Designing a minibinder for ribosome hibernation promoting factor

Target, ribosome hibernation promoting factor: MEIKVKAIHFNATDKLQDFIEKKVAKLEKLEENITKVEVTLNVVKPESANNKETAIHLFVPGAELHAEKTCDTFEEGVDLCVDILKRQLEKQKEKKSGK

Starting binder, 80 residues: SEEEEDEIMRRKLREVAEADTDDPEVALRIFTAFIDRVQRARGGMVDEVTFDRFLRRFRREVRRIWARRRRRRRRRHHHQ

Here is the predicted structure of the unmutated complex.
């Protein structure tokens, strides 16, 4: 599983990079065939609170899943996006098993 | 330098004030231009800690500018 983190207009700290990798790695427990995860970190509306946007694209054979959240911190956004992707993977597994 | 980056910030905040608007897209363009200017001066991308410090200052100052703008508009409207 390849994890790419892109921060728009800044370099993410090692601490944030490690946090993202650990949280995203939990998705492998639900889907062993994940080929790539792309994480994008961006600031929108710099004059406002809750302006840190996290987008995660998850690549599996035959599908691309995604989640996006805007929060006060990127860490919170990553946590919420991972929860969304877990639910999407669970639904995909239900379809494959024939319910 | 920190002194140079402070001067760039002050100039960009003046641009916010002179635009005489509270449009978030204007604030985003000016903040992006600020970051681009700083990165050219440094010869590289800013780290997350520095970026967040700039972001917090920009947000604080823009809010003050827009609050002063709203007070001016109320006084002008009252004098009609």
């Amino acid at each position: 599983m390849e994890i790419k983190v892109k921060a728009i207009h800044f370099n993410a700290t090692d601490k944030l990079q490690d946090f993202i990798e650990k949280k995203v790695a939990k998705l492998e427990k639900l889907e062993e065939n994940i080929t790539k995860v792309e994480v994008t970190l961006n600031v929108v509306k710099p004059e406002s609170a809750n302006n840190k946007e996290t987008a995660i694209h998850l690549f599996v054979p035959g599908a691309e899943l995604h989640a996006e959240k805007t929060c006060d911190t990127f860490e919170e956004g990553v946590d919420l996006c991972v929860d969304i992707l877990k639910r999407q993977l669970e639904k995909q597994k239900e379809k494959k098993s024939g319910k | 330098s920190e002194e140079e980056e402070d001067e760039i910030m002050r100039r960009k905040l003046r641009e916010v004030a002179e635009a005489d608007t509270d449009d978030p897209e204007v604030a985003l363009r000016i903040f992006t231009a600020f970051i681009d200017r700083v990165q050219r001066a440094r010869g590289g991308m800013v780290d997350e800690v520095t970026f967040d410090r700039f972001l917090r200052r920009f947000r604080r100052e823009v809010r003050r500018i827009w609050a002063r703008r709203r007070r001016r508009r109320r006084r002008r409207h009252h004098h009609q």

The site centers on two largely looped stretches of the target, Ile8 to Thr13 and Val43 to Lys52. The binder meets them with its second and third helices and the connecting loop. All structures and binding effects here are computed, not measured. Each step mutates the parent sequence, meaning the best design so far, and is compared with it.

1. Does M45I + D52A strengthen or weaken the complex? It is predicted to weaken it. In the binder's loop, Ile45 keeps target Phe10 but trades His9 for Asn11. On helix 3, Ala52 cannot form Asp52's salt bridge to target Lys52, and binder Arg63 loses a hydrogen bond. This step alone cannot apportion blame.

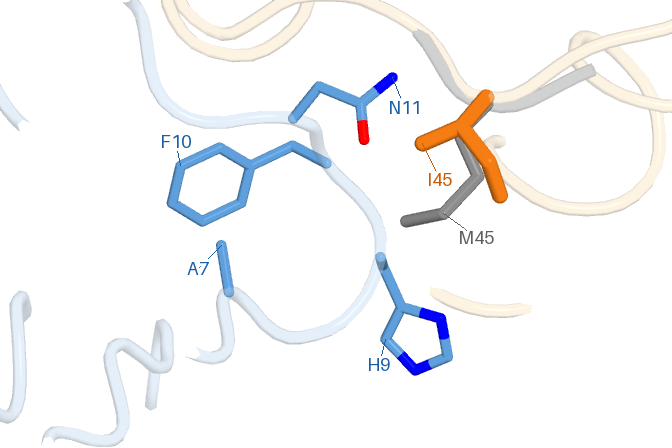
M45I near target His9, Phe10 and Asn11, with the old side chain gray, the new one orange and target residues blue. These views use one predicted model apiece and draw its polar contacts as dashes; only those that persist from model to model count as bonds in the text.

2. Is M45K + L55F bad news for binding? Yes, very bad news in the prediction, which finds no reliable placement for the binder. Met45 rests against target His9 and Phe10, and Leu55, on helix 3, against target Val43 and Pro46. Added charge at the first patch or bulk at the second could be responsible.

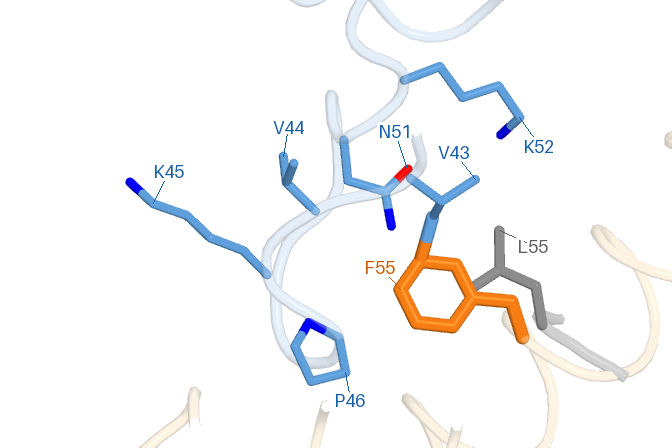
L55F near target Val43, Pro46 and Lys52.

3. Does L55A compromise recognition of the target? Yes, predicted recognition suffers severely, and the binding arrangement becomes uncertain. Alanine is probably too short to cover target Val43 and Pro46 as leucine does.

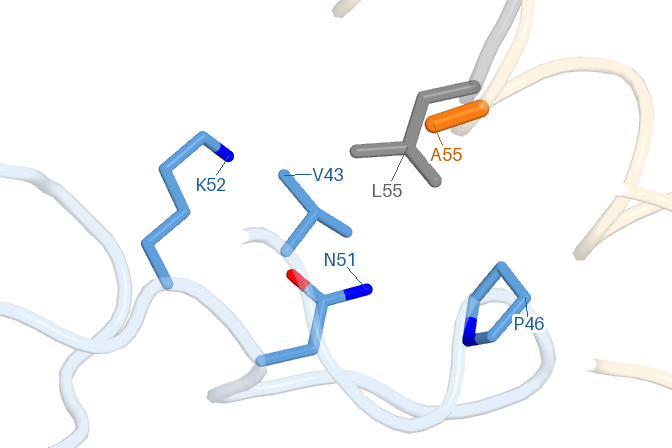
L55A beside target Val43 and Pro46.

4. Would L28R make a stronger or weaker candidate? Weaker, the prediction suggests. This helix 2 position touches target Pro46 before and after, so the contacts do not explain the loss. A charged side chain may suit proline's nonpolar ring less well.

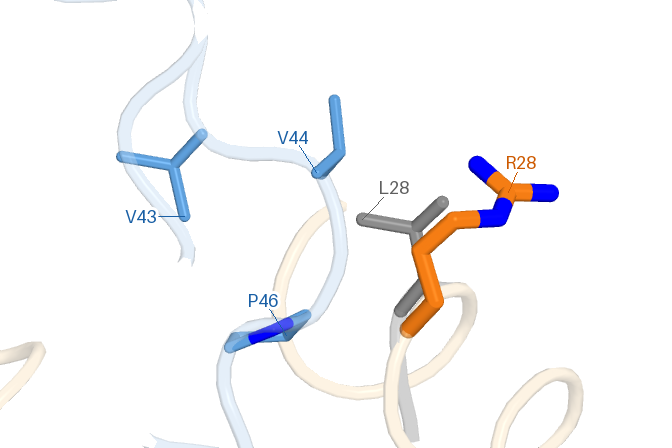
L28R near target Val43, Val44 and Pro46.

5. True or false: does R59N change binding very little? False; predicted binding deteriorates sharply. On helix 3, Arg59 lies along target Glu47, Ser48 and Ala49, whereas Asn59 hydrogen-bonds to the backbone of Pro46 and Glu47. Binder Ala27, Phe31 and Val62 lose their hold on that loop, suggesting that a wider shift outweighs the new bonds.

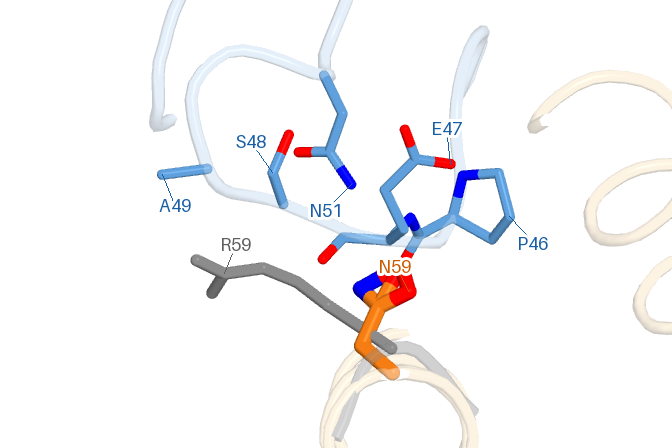
R59N beside target Pro46, Glu47, Ser48 and Ala49.

6. Is M45I affinity-enhancing, affinity-reducing or neutral? It is predicted to be affinity-enhancing, and the variant becomes the parent sequence. Ile45 again exchanges target His9 for Asn11 while keeping Phe10, and its compact, branched shape may fit better there. Binder Arg63 loses its hydrogen bond here too, so the setback in step 1 points to D52A and the missing salt bridge.

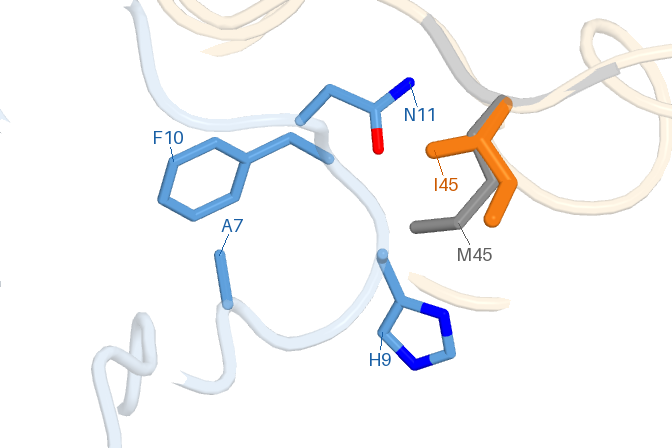
M45I near target His9, Phe10 and Asn11.

7. Does R59H strengthen or weaken the complex? Neither, in the prediction, so the parent sequence stays. His59 gives up target Ala49, keeps Glu47 and Ser48, and hydrogen-bonds to the Glu47 backbone. That bond may offset its shorter reach and the loss of binder Thr32's contact with target His9.

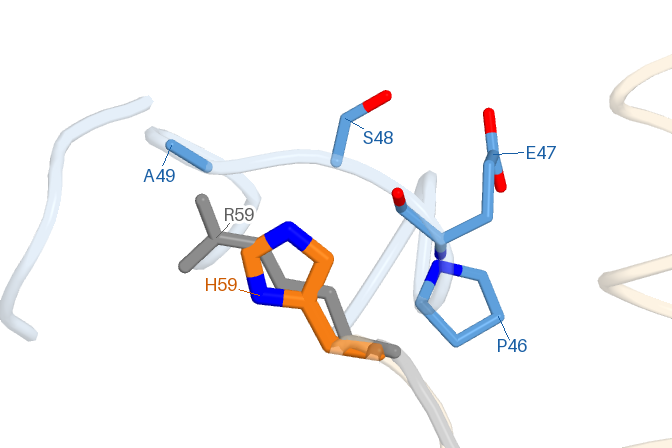
R59H beside target Glu47, Ser48 and Ala49.

8. Is P24A + R63N bad news for binding? The predicted news is neither good nor bad, and the pair is not kept. Position 24, on helix 2, only grazes target Lys45 and Glu47 either way. On helix 3, Asn63 turns a glancing contact with target Glu47 into a backbone hydrogen bond, while binder Thr32 and Val62 lose contacts. Both positions seem peripheral.

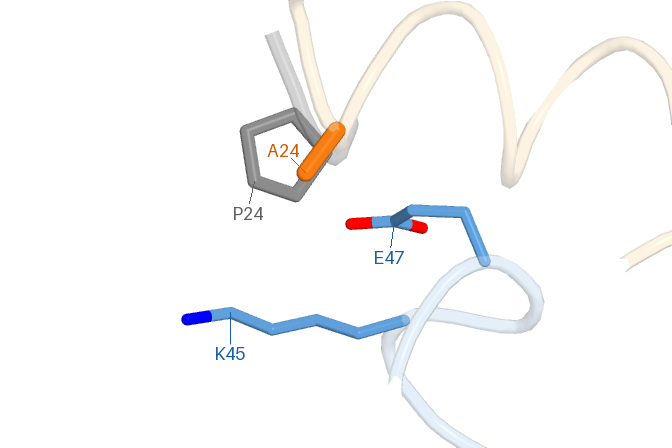
P24A near target Lys45 and Glu47.

9. Does D47L compromise recognition? Yes, drastically in the prediction, which yields no dependable complex. Binder Asp47 only brushes target Phe10 and Asn11, so direct contacts explain little. Aspartate often caps the start of a helix, and here it may shape the loop leading into helix 3.

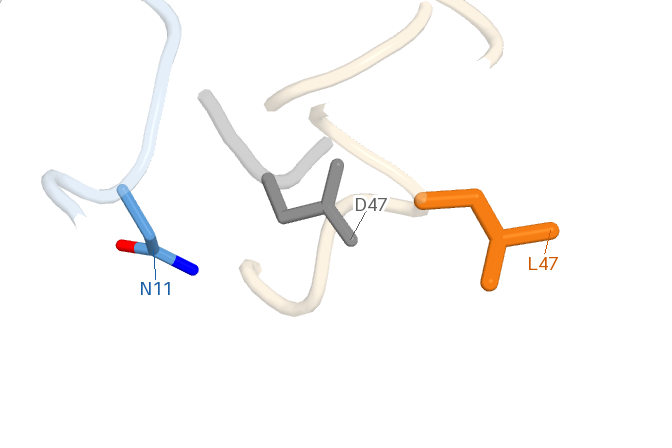
D47L, laid onto the parent's pose, near target Asn11.

10. Would F51T + R63N make a stronger or weaker candidate? Far weaker, the prediction suggests, with no settled docking position. Phe51, on helix 3, spans target His9, Phe10 and Val43, a surface that small, polar threonine probably cannot cover. Since R63N is tolerated in step 8, suspicion falls on F51T, though it is not tested alone.

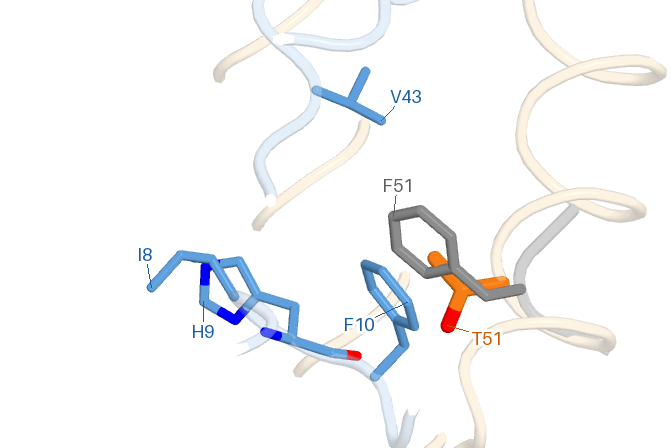
F51T, laid onto the parent's pose, near target His9, Phe10 and Val43.

11. True or false: does I35K change binding very little? False; predicted binding deteriorates so much that the binder's placement is unclear. Ile35, on helix 2, scarcely reaches target His9. Lysine may bring charge into a nonpolar spot or disturb the binder's own fold.

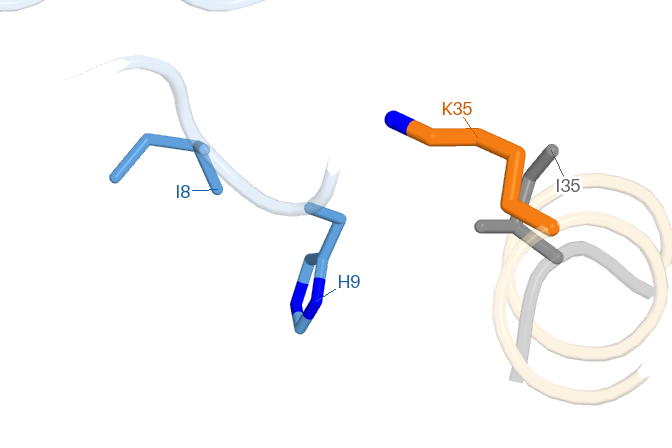
I35K near target Ile8 and His9.

12. Is L28W affinity-enhancing, affinity-reducing or neutral? It is predicted to be strongly affinity-reducing. Trp28 adds target Val43 and Lys45 to leucine's contact with Pro46, but binder Ala27 and Phe31 lose target Glu47 and Pro46, respectively. The large ring may push its neighbors away, despite new contacts elsewhere.

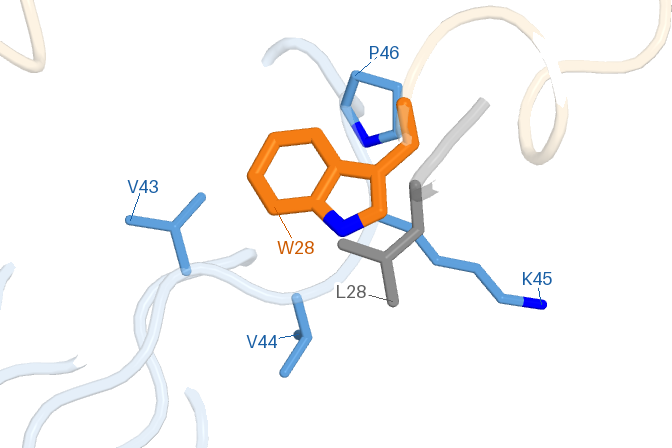
L28W beside target Val43, Lys45 and Pro46.

13. Does R59N, now alongside Ile45, strengthen or weaken the complex? It is predicted to do neither, and is not kept. Asn59 replaces arginine's extended contact with hydrogen bonds to the backbone of target Pro46, Glu47 and Ser48. Unlike in step 5, binder Ala27, Phe31 and Val62 keep their contacts, which may explain why the same mutation fares differently in this parent sequence.

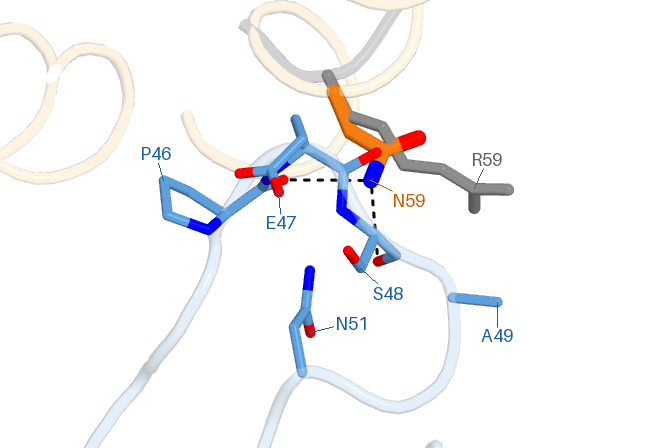
R59N beside target Pro46, Glu47 and Ser48.

14. Is E48A bad news for binding? Yes, the predicted loss is large. Glu48, early in helix 3, lies against target Phe10, Ala12, Thr13 and Leu16 and hydrogen-bonds to both the side chain and backbone of Thr13. Ala48 retains only Phe10 and the backbone bond to Asn11, apparently lacking the necessary reach and polar tip.

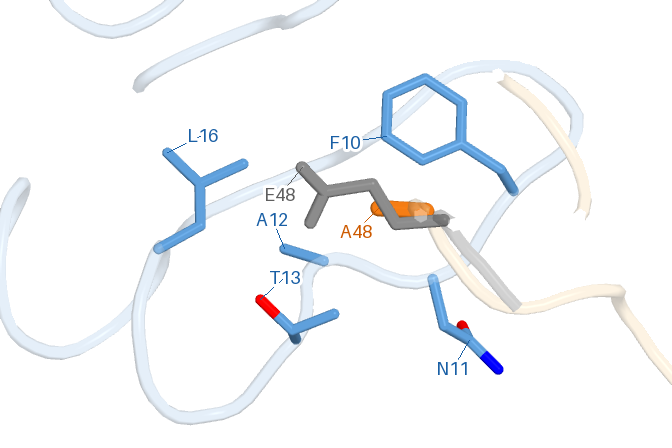
E48A near target Phe10, Asn11, Ala12, Thr13 and Leu16.

15. Does I35M + D52E compromise recognition? No, predicted recognition improves, and both mutations enter the parent sequence. Met35 settles against target His9, which isoleucine only skims, while remaining nonpolar. Glu52 preserves the salt bridge to target Lys52 with a longer side chain. Extra reach could help at either position, but their contributions are not separated.

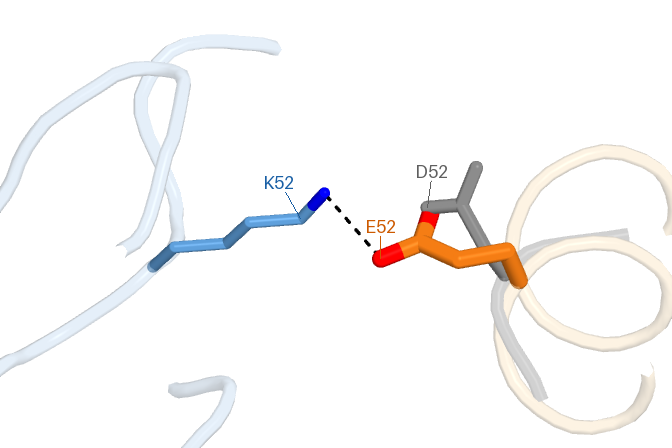
D52E beside target Lys52.

16. Would F58N make a stronger or weaker candidate? Much weaker, the prediction suggests, and no convincing complex emerges. Phe58, on helix 3, presses against target Pro46. Aromatic rings pair well with proline, and a small polar amide is probably a poor substitute.

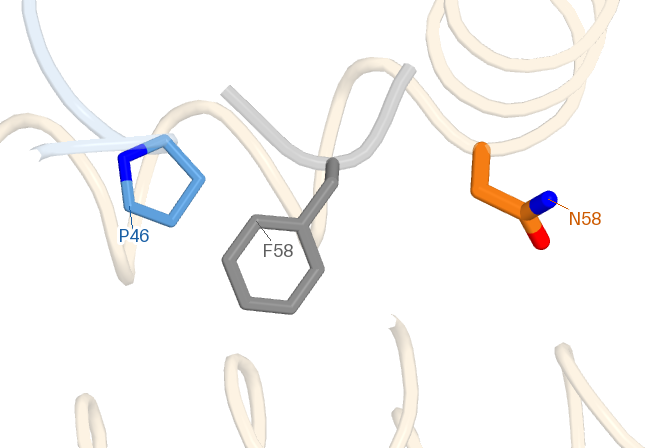
F58N, laid onto the parent's pose, near target Pro46.

17. True or false: does F58A change binding very little? False; predicted binding deteriorates severely, again without a trustworthy placement. Alanine is nonpolar, so asparagine's polarity is unlikely to be the whole problem. Phenylalanine's bulk seems necessary, whether for covering target Pro46 or supporting the binder's helices.

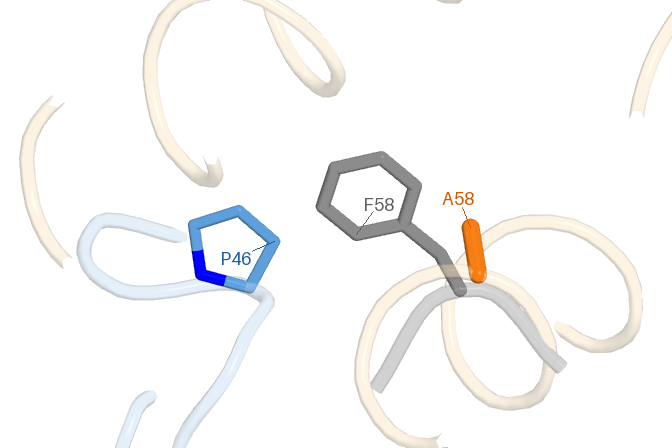
F58A, laid onto the parent's pose, near target Pro46.

18. Is E48Q + R59H affinity-enhancing, affinity-reducing or neutral? It is predicted to be neutral, so the parent sequence stays. Gln48 reproduces glutamate's contacts, including the hydrogen bonds to target Thr13, and His59 behaves as in step 7. Since R59H alone changes little, position 48 appears to need length and hydrogen bonding more than charge.

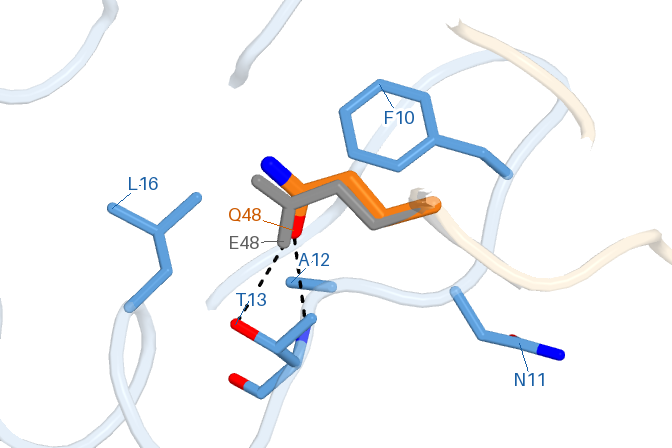
E48Q near target Phe10, Asn11, Ala12 and Thr13.

The best design overall comes from step 15, carries I35M + M45I + D52E, and has a confidently modelled interface: SEEEEDEIMRRKLREVAEADTDDPEVALRIFTAFMDRVQRARGGIVDEVTFERFLRRFRREVRRIWARRRRRRRRRHHHQ

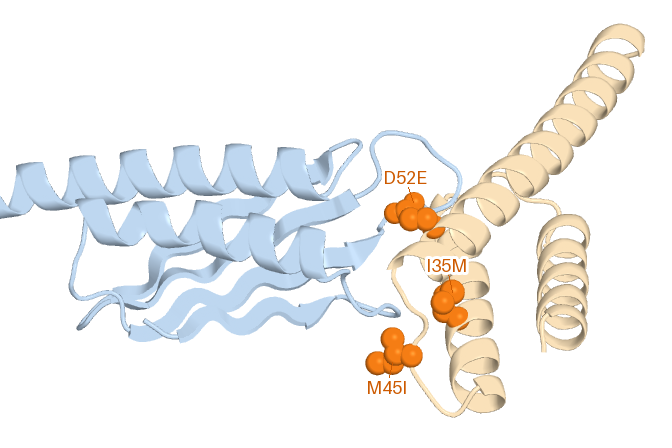
The whole final complex, with the target pale blue, the binder pale orange and the side chains that differ from the start as orange spheres.

The predictions favor nonpolar cover for two target patches. Around target Pro46, that means binder Leu28, Phe31, Leu55 and Phe58. Around target His9 and Phe10, it means binder Met35, Ile45, Val46 and Phe51. They also favor precise polar partners: binder backbone bonded to target Asn11, glutamate or glutamine at binder position 48 for target Thr13, and an acid at binder position 52 for target Lys52. Arg59 is the safest choice along target Glu47 to Ala49, although histidine and asparagine are tolerated with Ile45 present.

The predictions disfavor shrinking binder positions 48, 55 or 58, and probably 51, as well as positive charge at 28 or 35 and tryptophan at 28. They also argue for keeping binder Asp47, however little of the target it touches.